Q: The target is a thioredoxin domain-containing protein from Cellvibrionales: MRKLSTYPMKTFVAFLLCALFSVGVQSDPTTKQDAIAAPEFSLPAIANAEGVISLANYKGSVTYLDFWASWCGPCRLSLPALDEIYQELAPMGLKVMAVSVDVVEEDAWDFLARYPVTYPVTIDTEGNVPKAYAVNGMPSGYLIDREGRVRAVHVGFKRGDEDALRAEILQLLEE

The starting design is a 66-residue minibinder: QSEREILNSLMIRAEELALEEGDDDEGAYTFEKMIERMKKLEDEFTPEERKAYEKFVEEYKKNLNQ

Predicted starting complex, target first:
Amino acid sequence: MRKLSTYPMKTFVAFLLCALFSVGVQSDPTTKQDAIAAPEFSLPAIANAEGVISLANYKGSVTYLDFWASWCGPCRLSLPALDEIYQELAPMGLKVMAVSVDVVEEDAWDFLARYPVTYPVTIDTEGNVPKAYAVNGMPSGYLIDREGRVRAVHVGFKRGDEDALRAEILQLLEE
Amino acid sequence: QSEREILNSLMIRAEELALEEGDDDEGAYTFEKMIERMKKLEDEFTPEERKAYEKFVEEYKKNLNQ
């Protein structure tokens, strides 16, 4: 099983390699017992919300946290796909929050003008939050359960990935 | 202006070049891909861009050994 936790980059890479080469690790790293708390943060909103948004305010909801950037080619595919999932599953309680890692807000705004989304988008021009999540590629998504624990990590995006993501979200929504 | 701003702007230019060349946008936009795409612009680097780029590459290599 490919469930993951929020760890430093080295831990995350080692975890992925184990999942790719073998199911020799018998525990499911994305179960409640193996999941760890998503690092907390507060960031200014740049779209679809106002003021400062804190991850802590999302406890109680299944949350998908997406890290993206204006220089991220695959984000042209993933942002629209994630927005479609959000619109479909928000009535069932799904929350989505995105964090731009752009250093200049205008670069993030220009991208969103071309690839608009309806979920809240924040920005971390200082780069502290992606570092806390050990983000080492874009897009990076973190599926977070109602108790604030990371149950899955998605790095990169290919057409068709949205089907598996939708299914994972539905599974957590049914818990 | 800052090294992070210079690097970010360079990454945007490199991504625009990749689109012009028809590069595939699927998968992960990793640090290795960032380095490769920015390197295609190296003949055009300003001294500030070269400094920011080289520092980024050095930090990436350092982190691989940890």

How does it sit?

A: Its first helix lies across target W71, between V103 and R76. The following loop forms backbone hydrogen bonds from binder G27 and Y29 to target F157 and M138. All structures and outcomes here are computed, not measured.

Q: Binder E15 rests on target W71 and forms a salt bridge with R76. Will E15Y strengthen predicted binding?

A: No, it weakens it greatly, and the mutant has no reliable placement. The ring may be too bulky here.

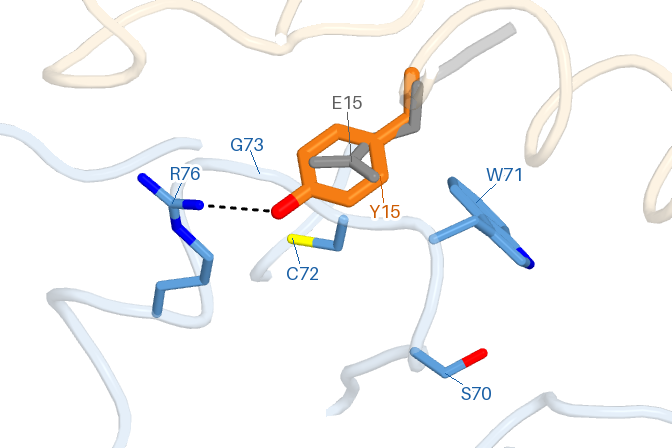
E15Y near target W71 and R76, with the old side chain gray, the new one orange and target residues blue. The close-ups each come from a single predicted structure, whose polar contacts are dashed; the discussion ignores those that don't recur across predictions.

Q: What's the likely effect of E15S, replacing the same glutamate?

A: Likely a gain, making this the parent, the design that later substitutions build on. Serine still touches target W71 and hydrogen-bonds to its backbone and to R76. A small polar group apparently fits better, even without the salt bridge.

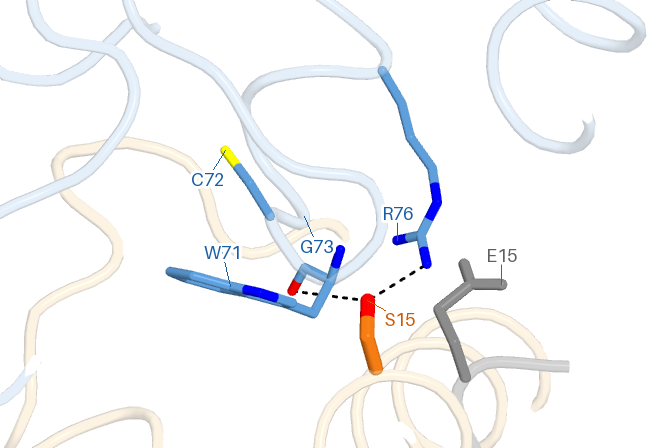
E15S near target W71 and R76.

Q: Binder N8 hydrogen-bonds to target W71 and D107 and touches V103, while binder D24 pairs with target R159. Does N8Y/D24R improve affinity?

A: No, predicted affinity plummets, leaving no dependable arrangement. Tyrosine could crowd its site, or arginine could repel target R159.

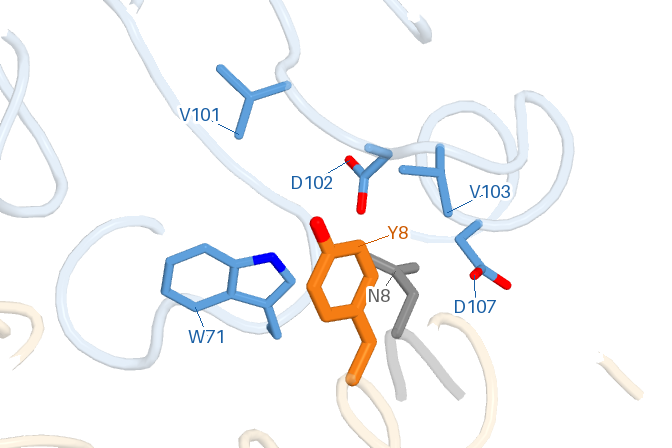
N8Y near target W71, V103 and D107.

Q: Binder F56, in the third helix, has no lasting target contact. Will F56W tighten binding?

A: No, binding is predicted to weaken. Tryptophan makes no lasting contact either, but the binder shifts, perhaps because the larger ring disturbs its own packing.

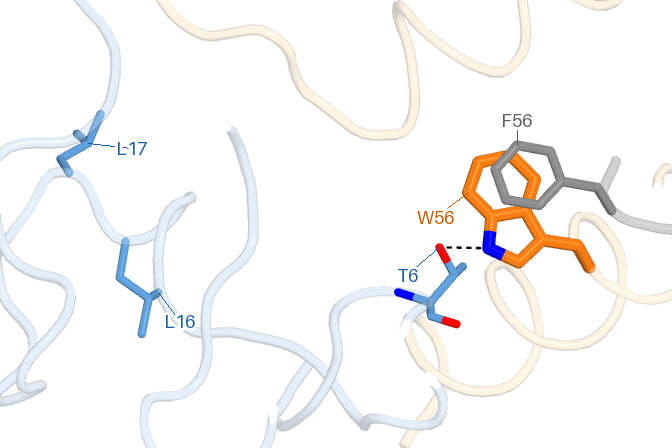
F56W with target T6, L16 and L17.

Q: Binder N8 bonds to target W71 and D107, and binder D25 now lies against target G73 and P74. What should N8Q/D25G do?

A: Likely improve binding, and both carry forward. The binder repositions. Glutamine packs against target W71, D102 and V103 and hydrogen-bonds to D102, D107 and the V103 backbone; glycine only grazes P74. Longer reach or a freer loop could explain the gain.

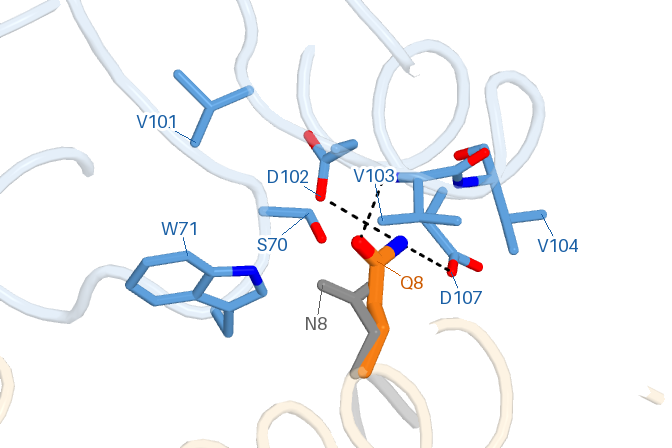
N8Q near target W71, D102, V103 and D107.

Q: Binder Q8 holds that network, and I12 packs against target W71 and D107. Does Q8N/I12L raise affinity?

A: No, modelled affinity drops. Asparagine bonds to target W71 and D107 but misses D102, while leucine touches S70 and W71 and leaves D107. This fits a preference for glutamine, though leucine may share the blame.

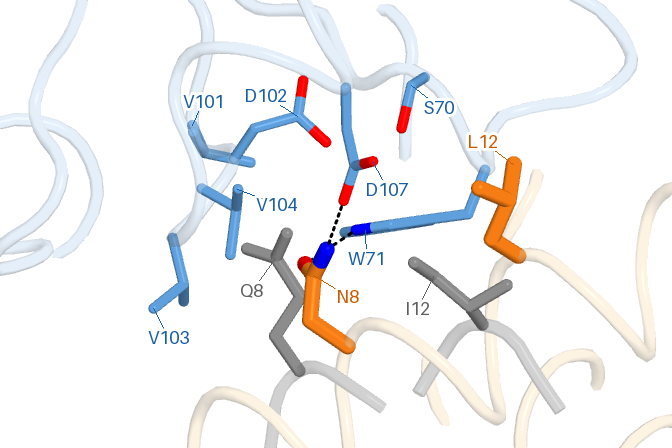
Q8N/I12L near target S70, W71, D102 and D107.

Q: Binder M11 leans on target W71. Will M11Y give a stronger grip?

A: No, a far weaker one is predicted. Tyrosine still meets W71, but binder S15 loses its packing there and its hydrogen bond to target R76. The rigid ring may displace the helix.

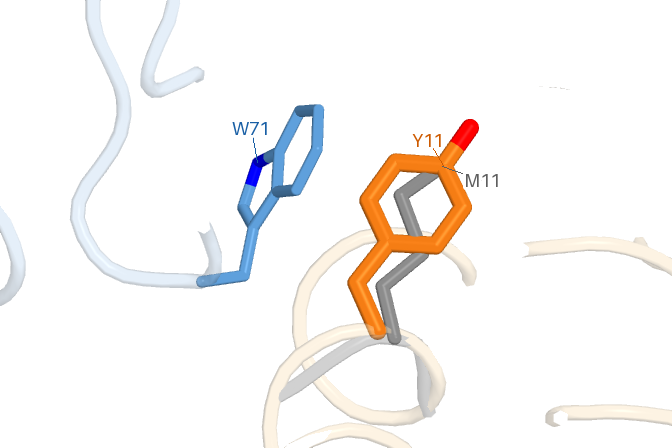
M11Y near target W71, with the old binder overlaid on the new pose.

Q: Binder L19 lies against target R76. What's the likely effect of L19E?

A: Likely a gain, giving a new parent. Glutamate keeps that contact, although binder F31 leaves target N136. A negative charge plausibly suits the arginine, but no salt bridge appears.

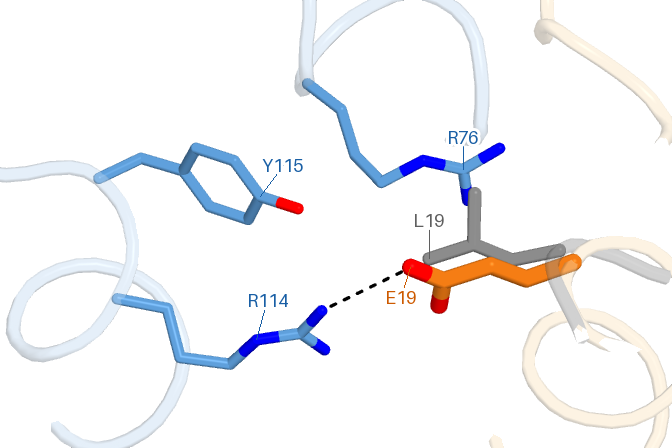
L19E near target R76, R114 and Y115, with the old binder overlaid on the new pose.

Q: Binder Q8 now bonds to target S70, W71, D102, V103 and D107, and binder G25 brushes target G73, P74 and F157. Does Q8Y/G25V improve affinity?

A: No, predicted affinity falls steeply, and no trustworthy complex emerges. Tyrosine probably cannot reproduce the amide's bonds, and valine may constrain the loop; their effects cannot be separated.

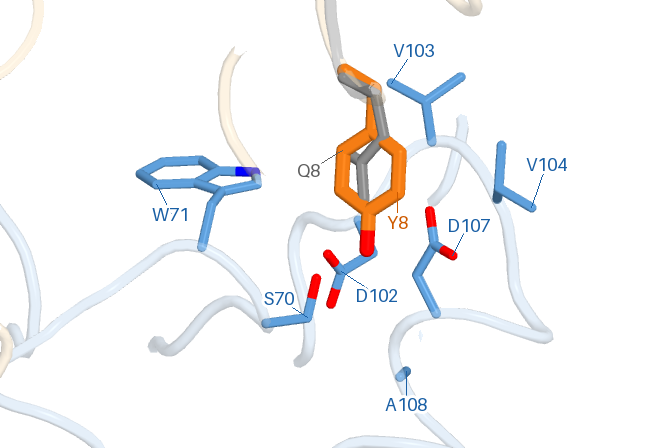
Q8Y near target W71, D102 and D107, with the mutant overlaid on the parent's pose.

Q: Binder L41 and D43, in the second helix, make no persistent target contact. Will L41I/D43S strengthen binding?

A: No, it is predicted to stay similar, so the parent stands. Neither replacement engages the target. Binder F31 regains target N136 while binder E5 loses target V104, perhaps an even trade.

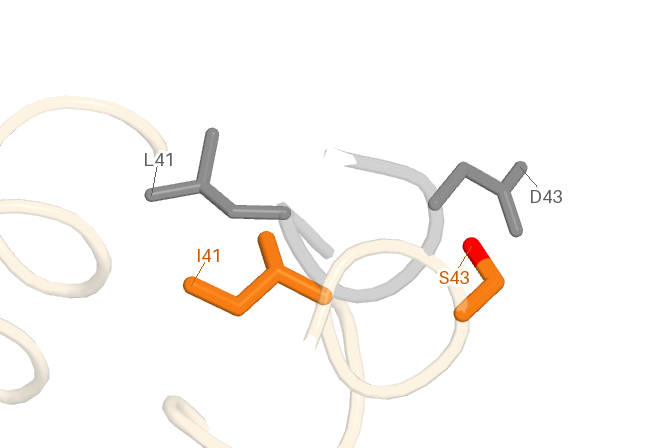
L41I/D43S, with no target residue close enough to draw.

Q: Binder A28 touches target V155. What is expected of A28V?

A: Likely no real change, and it is not kept. Valine adds target G137 and G156, but binder I12 loses target W71, possibly cancelling the benefit.

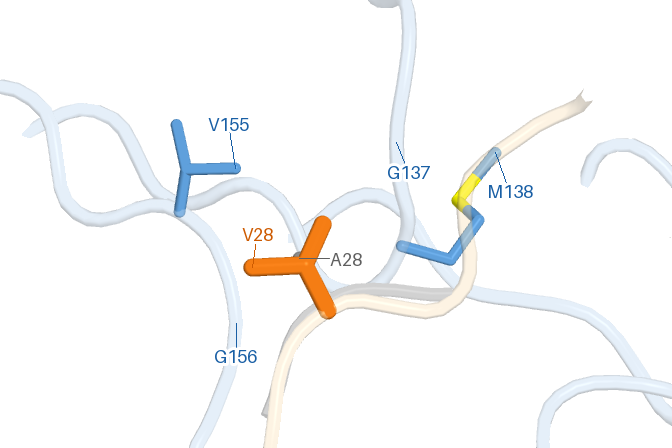
A28V near target G137, V155 and G156.

Q: Binder Y53, in the third helix, has no regular target partner. Does Y53F raise affinity?

A: No, computed affinity is steady. Phenylalanine has no partner either, so the hydroxyl seems unimportant to the interface.

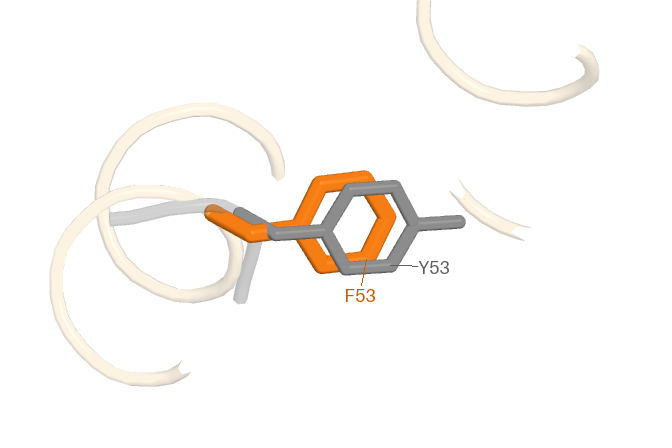
Y53F, with no target residue within drawing range.

Q: Binder G27 bonds backbone to backbone with target F157. Will G27M engage the target more strongly?

A: No, far less strongly in the prediction. Methionine keeps the bond and touches target G156, F157 and K158, and binder Y29 and F31 gain contacts. But binder E26 loses target K158 and the R159 backbone, and Y29 stops packing against target M138. A side chain here seems to pull the loop out of position.

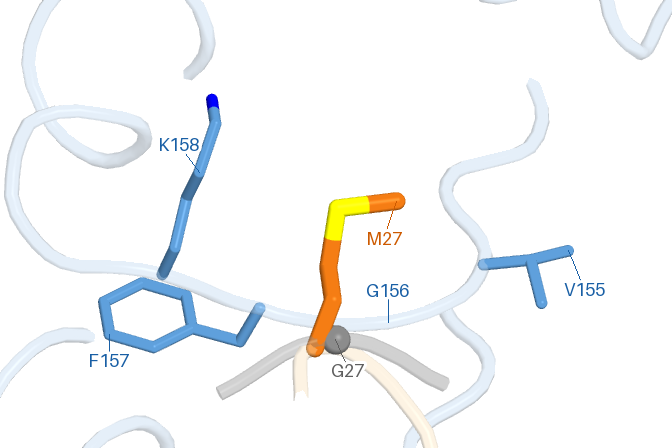
G27M near target G156, F157 and K158.

Q: What's the likely effect of combining L41I/Y53F, both at binder positions outside the interface?

A: Likely little change, so neither is kept. Both conservative replacements remain without stable target contacts.

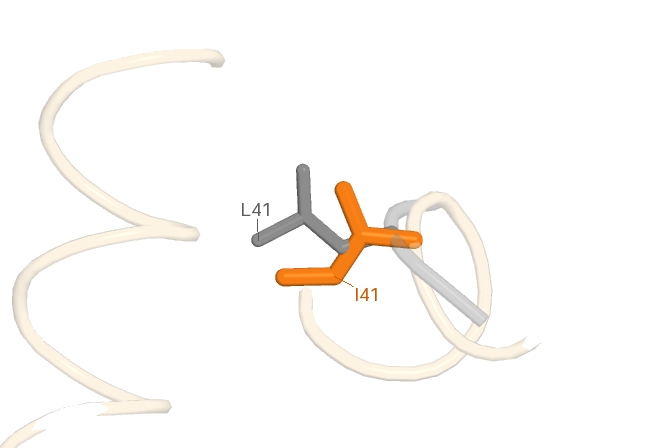
L41I, with no target residue near enough to show.

Q: Binder R4 packs against target V103 and bonds to the T125 backbone, while binder Q66 grazes target M9. Does R4L/Q66L improve affinity?

A: No, predicted affinity declines. Binder L4 only skims target V103 and L66 has no lasting contact, though Q8 gains target V104. The lost hydrogen bond is a plausible cause, but neither substitution appears alone.

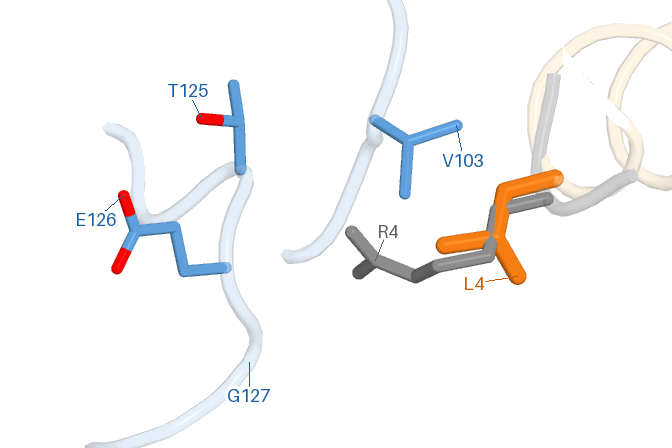
R4L near target V103, T125 and E126.

Q: Binder D24 now only brushes target L77 and R159. Will D24W strengthen binding?

A: No, a large loss is predicted. Tryptophan settles against target R76, and binder E19 loses its contact there, suggesting that the ring displaces it.

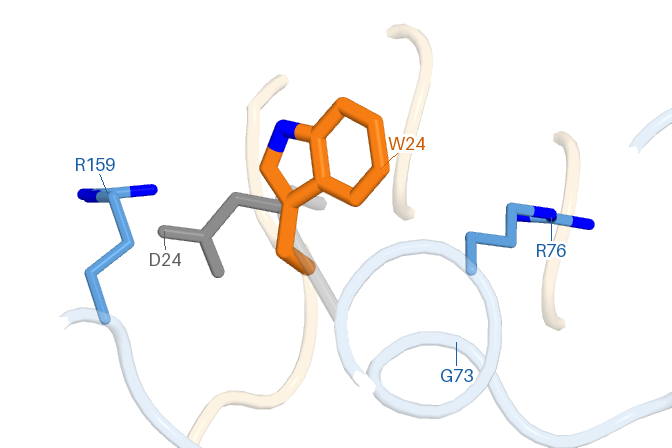
D24W near target G73, R76 and R159.

Q: And the likely effect of D24H, at that same aspartate?

A: Likely a large loss too. Histidine just grazes target G73, and binder E26 loses its bond to the target R159 backbone. Every replacement tried here adds bulk and removes negative charge, so either property may matter.

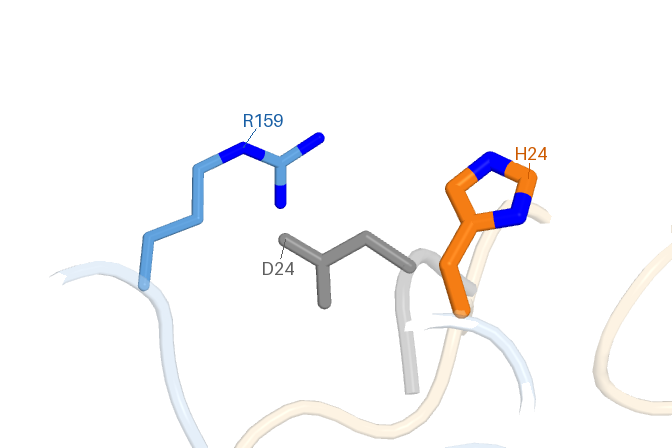
D24H near target R159.

Q: Which design comes out best?

A: The one carrying N8Q/E15S/L19E/D25G, predicted to bind far better than the start, with a confidently modelled interface: QSEREILQSLMIRASELAEEEGDDGEGAYTFEKMIERMKKLEDEFTPEERKAYEKFVEEYKKNLNQ

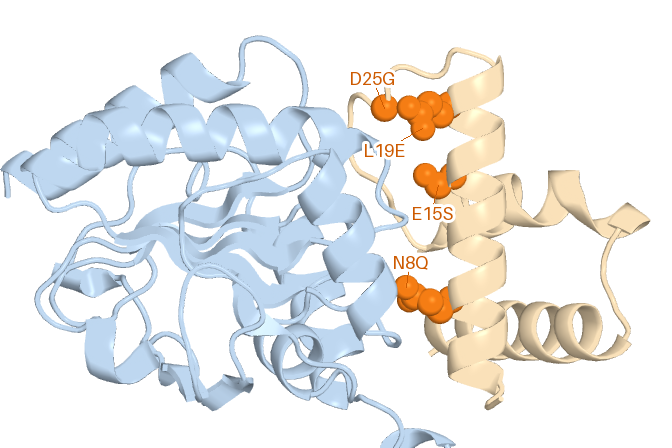
The final complex, with the target pale blue, the binder pale orange and side chains differing from the start as orange spheres.

Q: What does this target want from a binder?

A: The predictions favor surrounding target W71 with the nonpolar binder residues M11, I12, Y29 and M34, plus a small serine at 15. They favor a long amide at binder 8, reaching target D102 and D107, and glutamate at 19 beside target R76. Binder R4 appears worth keeping for its bond to target T125.

In the binder's loop, they favor aspartate at 24, glycine at 27 and possibly at 25. The best design retains binder E26 paired with target R159, and backbone bonds from binder G27 and Y29 to target F157 and M138.

They disfavor added bulk at binder 11, 15, 24, 27 and probably 8, and even at 56, outside the interface. Extra contacts offer little when they cost existing ones.